# Substitutions in a minibinder against PhnH

This site on PhnH, a phosphonate C-P lyase system protein from Pseudomonadota, posed a mixed chemical problem: covering hydrophobic side chains while accommodating the acids and bases beside them. All structures, and all verdicts on whether binding rose, fell or held, came from computation rather than measurement.

Target: MRDDTLSGGFANPSVDAAHAFRAALSALSRPGHMETLAGAHAPAPVSPAAAALLLTLCDAETPIYLAPSHDTPAIRDWIAFHTGAPITPPETAHFALGRWPDLPGLEDFPTGTADYPDRSTTIIVELDRLTAEGARLTGPGIETEAHLSLPAIAPFRANRALFPLGLDFYFTCGASLAGLPRSTNVEDA

Starting 63-residue binder: MERSRNHFIYRMNPEEAKKFLKELLDAVKEFLEVAKNYGENPSVLAKAKKFLKILLNRIKEKI

Folding the sequences together gives this model.
Amino acid sequence: MRDDTLSGGFANPSVDAAHAFRAALSALSRPGHMETLAGAHAPAPVSPAAAALLLTLCDAETPIYLAPSHDTPAIRDWIAFHTGAPITPPETAHFALGRWPDLPGLEDFPTGTADYPDRSTTIIVELDRLTAEGARLTGPGIETEAHLSLPAIAPFRANRALFPLGLDFYFTCGASLAGLPRSTNVEDA
Amino acid sequence: MERSRNHFIYRMNPEEAKKFLKELLDAVKEFLEVAKNYGENPSVLAKAKKFLKILLNRIKEKI
Repeated sequence: MRDDTLSGGFANPSVDAAHAFRAALSALSRPGHMETLAGAHAPAPVSPAAAALLLTLCDAETPIYLAPSHDTPAIRDWIAFHTGAPITPPETAHFALGRWPDLPGLEDFPTGTADYPDRSTTIIVELDRLTAEGARLTGPGIETEAHLSLPAIAPFRANRALFPLGLDFYFTCGASLAGLPRSTNVEDA
Repeated sequence: MERSRNHFIYRMNPEEAKKFLKELLDAVKEFLEVAKNYGENPSVLAKAKKFLKILLNRIKEKI
């Protein structure tokens, strides 16, 4: 068993988990707003922000889909050890993790139901660059408009069209985090 | 030495406890802000409630 697979996670678990929870909520409620989540340790290529999200938001009842970019024995072992979450195909995922080109089409993930809107997948998209520039965002949690360096436009516009159903997203790059809930309108800059 | 890494907040020194309580208070404040701002859009609130349940379960596991 690899030492880095079993060790780490959070350096100060109680404090770091509470901080990560606040940051995750803030990012989702304020689309386009950047949060910093450092201090979690997971096998590459899992970013510190993505690691913090998994440690905080996942448990044995939240199956995780891993895209090919992140589906390695080390990452599977780390997830099992720290969260207890099972690995799953997209159709039963509560969370998905991967790089944008390696994720399946968004239609493969559950988008929730009217009675249980929380049964949609939360997709964690790891990016090489995450900035408050690019795509124009409007909707709840945004005063006038916000901007986010989304990897595409059309899929996120299509997701909004499913409202009140739909997927919710986190975007991560290193220690940086931003959110995009299903309620956000997405347009070209 | 560390006897078990399964314990989340089994024992906390005063400095750790103070930081934990501060972060927990800030997390509760953010949840209340979500509820205030997104009450008319239940999808974000539903996700926030699920996330809170998971956090509370992790804390409870250590008791």

Each variant was built on the parent, the best design up to that point. Substitutions are always in the binder, and target residues are marked as such.

## p.Phe8Pro and p.Tyr38Leu

Loop residue Phe8 touched target Ser14, and Tyr38 in helix 1 hydrogen-bonded to the target backbone at Ser29, Pro140 and Gly141. Predicted affinity was maintained, and the parent was kept. Pro8 had no steady contact and Leu38 merely rested on target Pro140, suggesting that those hydrogen bonds were dispensable in this pose.

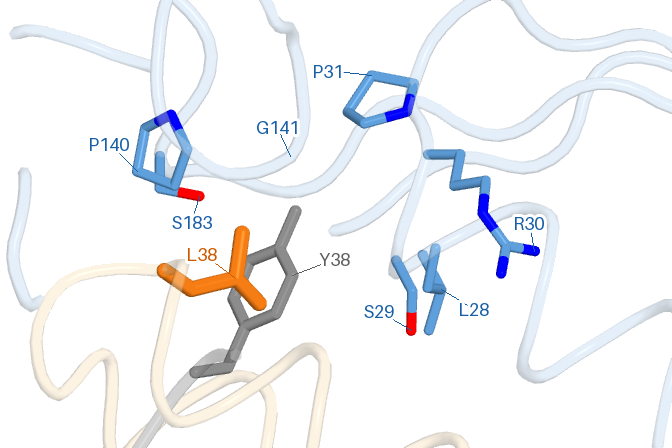
Close-up of p.Tyr38Leu near target Ser29, Pro140 and Gly141, with the old side chain gray, the new one orange and the target blue. Only one of the repeated predictions is pictured each time, with dashes for its possible hydrogen bonds; some don't hold up in repeat predictions, and the text doesn't count them.

## p.Lys19Asp and p.Asn41Asp

Lys19 in helix 1 touched target Val15, while loop residue Asn41 met target Phe163 and hydrogen-bonded to Ser183. The variant's predicted affinity rose above the parent's, and both substitutions were carried forward. The aspartates kept the packing but not the hydrogen bond. Helix 2 gained contacts with target Asp118 and Leu25, so better seating may explain the gain.

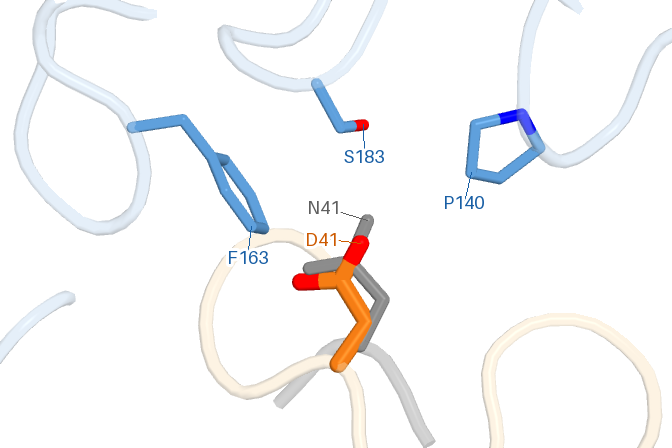
p.Asn41Asp with target Pro140, Phe163 and Ser183.

## p.Lys47Arg and p.Leu52Phe

In helix 2, Lys47 paired with target Asp168 and hydrogen-bonded to Ser120 and Thr122, while Leu52 lay against target Phe21. The prediction was a steep decline from the parent. No reliable complex emerged, leaving no contacts to explain why.

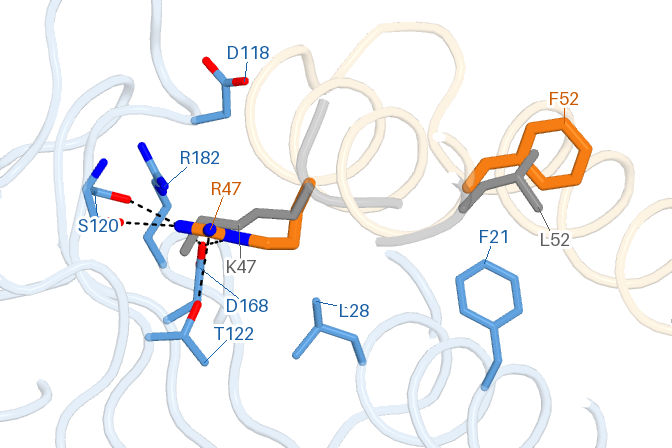
p.Lys47Arg and p.Leu52Phe with target Phe21, Ser120 and Asp168.

## p.Phe20Glu and p.Phe51Val

Phe20 in helix 1 touched target Ser14, and Phe51 in helix 2 sat among target Phe21, Leu57, Phe95 and Tyr170. Predicted affinity decreased sharply relative to the parent. The variant could not be placed with confidence, plausibly because removing two aromatic rings cost too much hydrophobic surface.

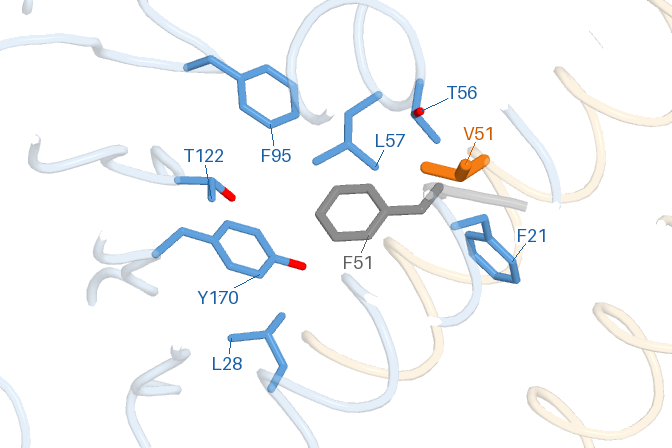
p.Phe51Val with target Phe21, Leu57, Phe95 and Tyr170.

## p.Leu24Ala and p.Arg58Met

Leu24 in helix 1 grazed target Ala18, and Arg58 in helix 2 hydrogen-bonded to the target backbone at Leu55 and Cys58. Affinity was predicted to sink below the parent's. Met58 moved against target Ser14 and Ala17, and Phe51 lost target Phe95. Methionine's inability to replace arginine's hydrogen bonds may have contributed.

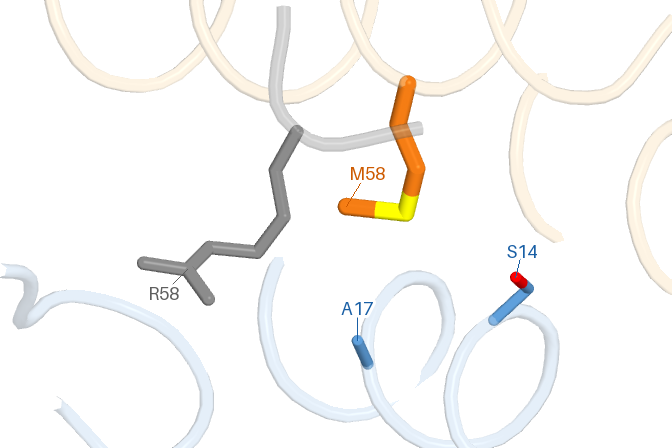
p.Arg58Met with target Ser14 and Ala17, the old binder overlaid on the new pose.

## p.Leu24Met, p.Ala27Arg, p.Ala46Lys and p.Phe51Leu

Leu24 brushed target Ala18, Ala27 faced target Phe21, Ala46 touched target Asp118, and Phe51 occupied its hydrophobic patch. The computed result was a large decline from the parent. No dependable binding mode appeared. Long cations may have crowded the alanine sites, or leucine may have underfilled the patch.

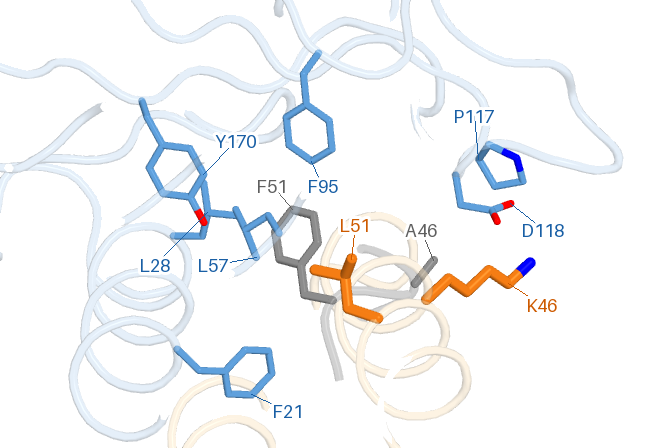
p.Phe51Leu and p.Ala46Lys with target Phe21, Phe95 and Asp118.

## p.Val34Thr, p.Ser43Thr, p.Lys47Arg and p.Lys50Ser

Val34 touched target Leu25, Ser43 touched target Arg182, Lys47 paired with target Asp168, and Lys50 hydrogen-bonded to target His94 and the Asp118 backbone. Predicted affinity increased greatly, and this variant became the parent.

The binder shifted. Thr34 met target Ser29 and Arg30, Thr43 reached target Pro117, Phe163 and Pro164, and Ser50 lay against target Asp118. Arg47 kept the salt bridge and added a hydrogen bond to that aspartate's backbone, as suits a side chain with several donors. The binder's N-terminal loop also engaged target Cys58 and Phe81. Since p.Lys47Arg had earlier appeared in a large loss, its value probably depended on its companions.

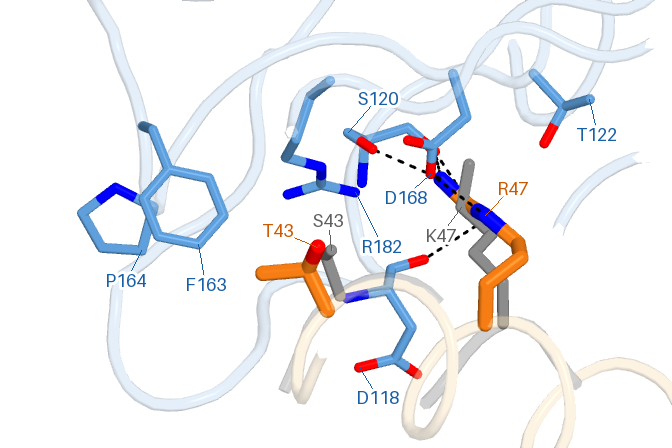
p.Lys47Arg and p.Ser43Thr with target Asp118, Phe163 and Asp168.

## p.Glu2Lys, p.Arg11Gln, p.Asp26Gly and p.Gly39Asp

These positions only skimmed the target: Glu2 at Ala60, Arg11 at Phe10 and Pro13, Asp26 at Arg22, and Gly39 at Pro140 and Gly141. The variant's predicted affinity fell below the parent's. Asp39 packed against target Pro140, but Tyr38 lost its backbone hydrogen bond to target Gly141. Removing a loop glycine and putting one into a helix may have disturbed the binder's shape.

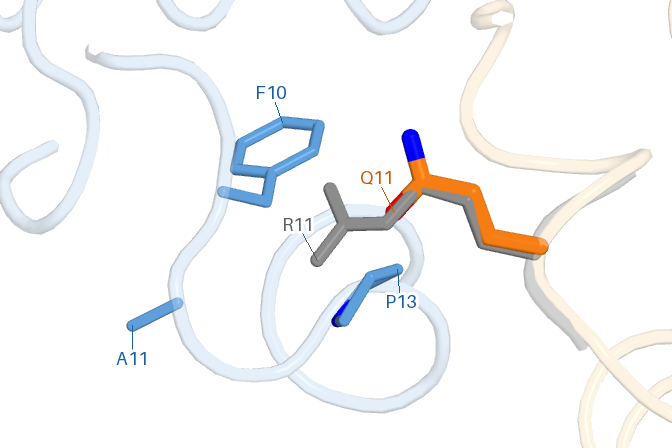
p.Arg11Gln with target Phe10 and Pro13.

## p.His7Ile, p.Val44Leu, p.Arg47Asp and p.Ala48Met

His7 hydrogen-bonded to the target's Cys58 backbone, Val44 touched target Leu28 and Pro181, Arg47 paired with target Asp168, and Ala48 faced target Leu25. The prediction showed a severe drop from the parent. No credible pose was found. Placing an acid beside target Asp118 and Asp168 was a likely cause, though not an isolated one.

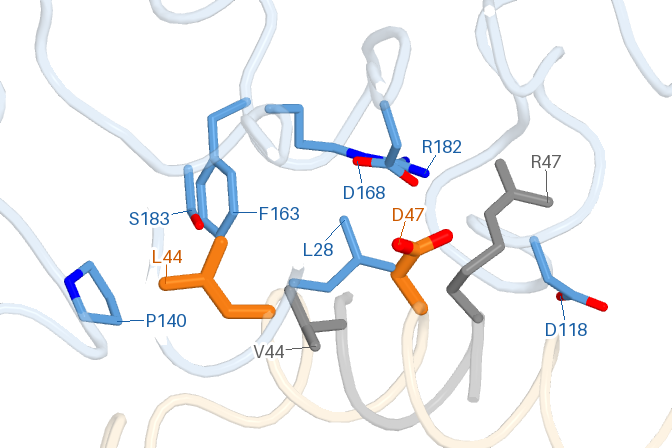
p.Arg47Asp and p.Val44Leu overlaid on the parent's pose, with target Leu28, Asp118 and Asp168.

## p.Glu2Tyr, p.Leu24Trp, p.Thr34Asn and p.Phe51Leu

Glu2 grazed target Ala60, Leu24 now touched target Phe21, Thr34 met target Ser29 and Arg30, and Phe51 contacted target Leu57, Phe95 and Tyr170. Modelled affinity decreased greatly. Trp24 kept its partner, but Tyr2 found none and Asn34 made only glancing contact. Leu51 touched just target Phe21, suggesting that leucine could not stand in for the ring.

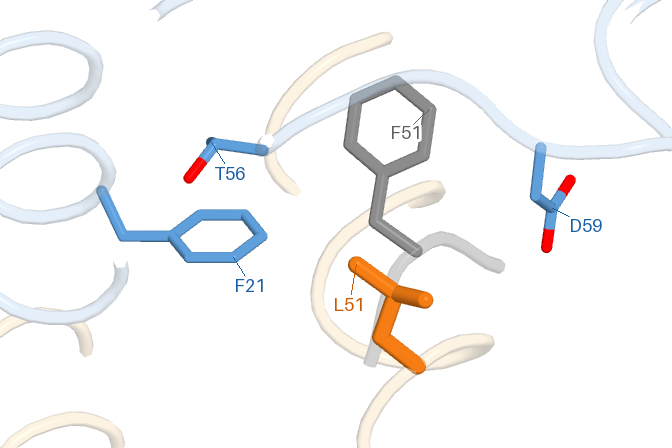
p.Phe51Leu with target Phe21 and Thr56, the old binder overlaid on the new pose.

## p.Met1Ile, p.Phe8Lys, p.Glu16Pro and p.Glu30Tyr

Met1 skimmed target Ala60 and Glu61, and Glu16 skimmed target Ser14. Phe8 now nestled among target Phe10, Pro13, Ala17, Leu55 and Thr56, while Glu30 paired with target Arg22. Predicted affinity sank far below the parent's. The pose moved, Tyr30 packed without a salt bridge, and the other new residues had no steady partners. The N-terminal loop lost its hold, perhaps because lysine suited that largely nonpolar patch poorly.

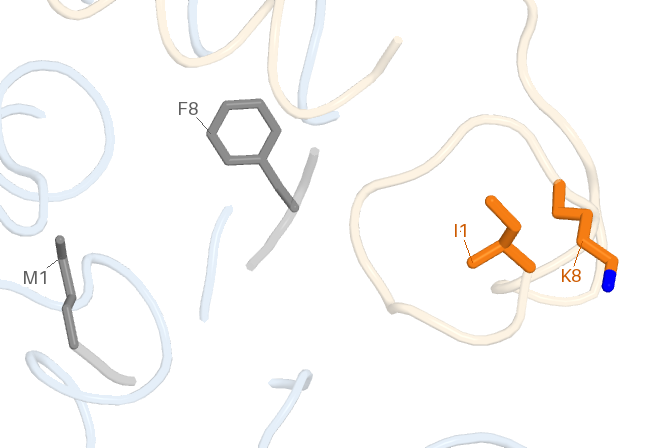
p.Phe8Lys and p.Met1Ile, the old binder overlaid on the new pose, with no target residue near enough to draw.

## p.Asp26Ser, p.Ala27Val, p.Ala48Met and p.Phe51Val

Asp26 brushed target Arg22, Ala27 touched target Phe21 and Arg22, Ala48 faced target Leu25, and Phe51 filled its patch. The computed outcome was a large decline from the parent. Ser26 and Val27 kept their neighbours and Met48 added target Phe21. Val51 reached target Phe21 and Leu57 but neither Phe95 nor Tyr170, a loss that extra bulk elsewhere apparently could not offset.

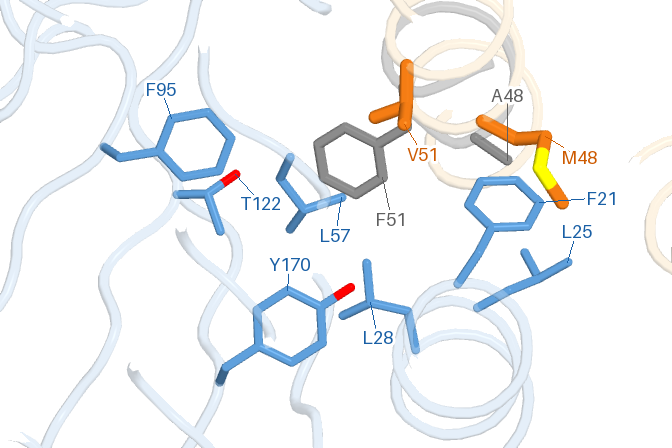
p.Phe51Val and p.Ala48Met with target Phe21, Leu25, Phe95 and Tyr170.

## p.Phe8Met and p.Leu24Lys

Phe8 sat in the patch around target Pro13, and Leu24 touched target Phe21. Affinity was predicted to decrease steeply against the parent. Neither new residue held a steady contact, and Phe20 lost target Ala18. A flexible chain at 8 and a charge at 24 may each have loosened the packing.

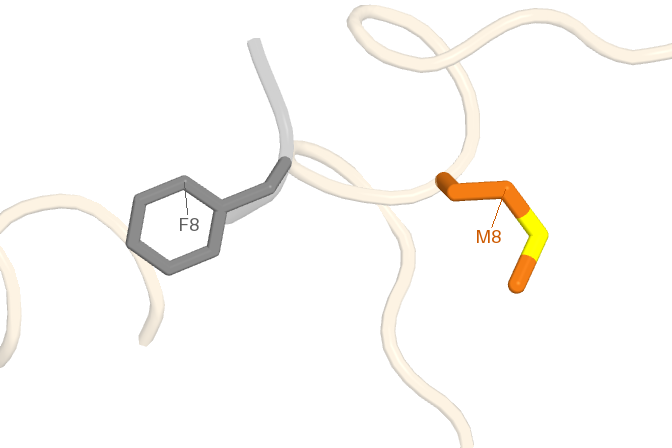
p.Phe8Met, the old binder overlaid on the new pose, with no target residue in drawing range.

## p.Phe8His, p.Phe51Tyr, p.Leu52Ala and p.Ile54Tyr

Phe8 and Phe51 occupied their patches, Leu52 touched target Phe21, and Ile54 grazed target Leu57, Asp59 and Thr62. The variant's expected affinity dropped far below the parent's. His8 hydrogen-bonded to the target's Leu55 backbone, Tyr51 to target Thr122, and Tyr54 met target Thr62. However, Ala52 scarcely reached target Phe21 and Arg47 lost target Thr122. The new polar contacts seemingly did not repay the lost packing.

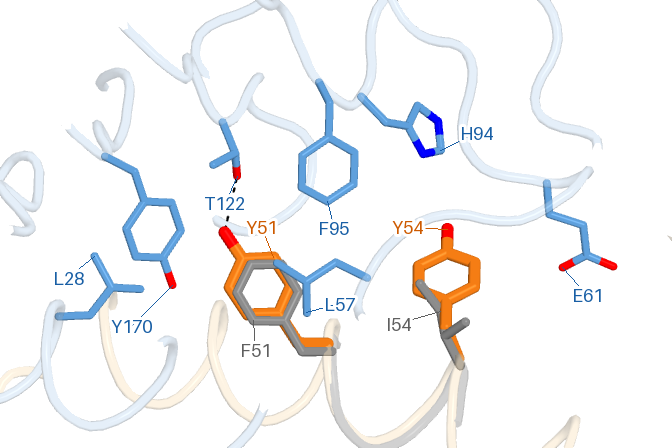
p.Phe51Tyr and p.Ile54Tyr with target Leu57, Phe95, Thr122 and Tyr170.

## p.Phe8Pro and p.Leu52Phe

Phe8 lay among target Phe10, Pro13, Ala17, Leu55 and Thr56, and Leu52 against target Phe21. The prediction was an improvement over the parent, and both substitutions were retained. Pro8 kept target Phe10, Pro13 and Leu55, Ile9 took over Ala17 and Thr56, and Tyr10 hydrogen-bonded to target Asp59. Proline may have stiffened the loop while Phe52 offered target Phe21 an aromatic partner. Both had appeared before without a gain, so context probably mattered.

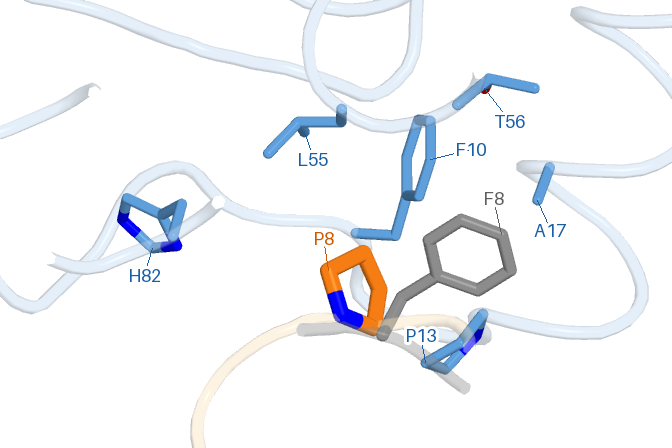
p.Phe8Pro with target Phe10, Pro13, Ala17 and Leu55.

## What the predictions favored at this site

The last variant was the best overall, with a confidently modelled interface and predicted binding far above the start.

Final binder: MERSRNHPIYRMNPEEAKDFLKELLDAVKEFLETAKNYGEDPTVLARAKSFFKILLNRIKEKI

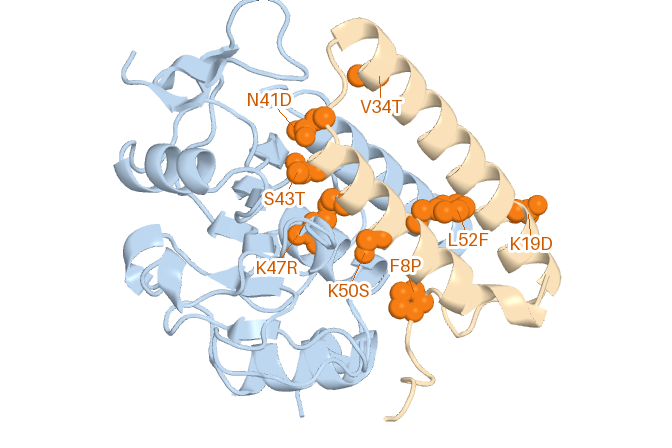
The whole final complex, target pale blue and binder pale orange, with side chains that differ from the start as orange spheres.

The predictions favored a hydrophobic centre: Phe51 against target Leu57, Phe95 and Tyr170, with Leu24, Ala27 and Phe52 around target Phe21. Beside it they favored a basic donor at 47 for target Asp168 and nearby backbone, with small polar residues at 34, 43 and 50. At the edges, Pro8 and Ile9 covered the patch near target Pro13 and Ala17, Glu30 paired with target Arg22, and Arg58 bonded to target Asp59 and adjacent backbone.

Every variant that replaced Phe51 or Leu24 lost predicted affinity, as did those with an acid at 47, methionine at 48, or lysine, methionine or histidine at 8. These were the changes to avoid, although each came with other substitutions and none was shown to be responsible alone.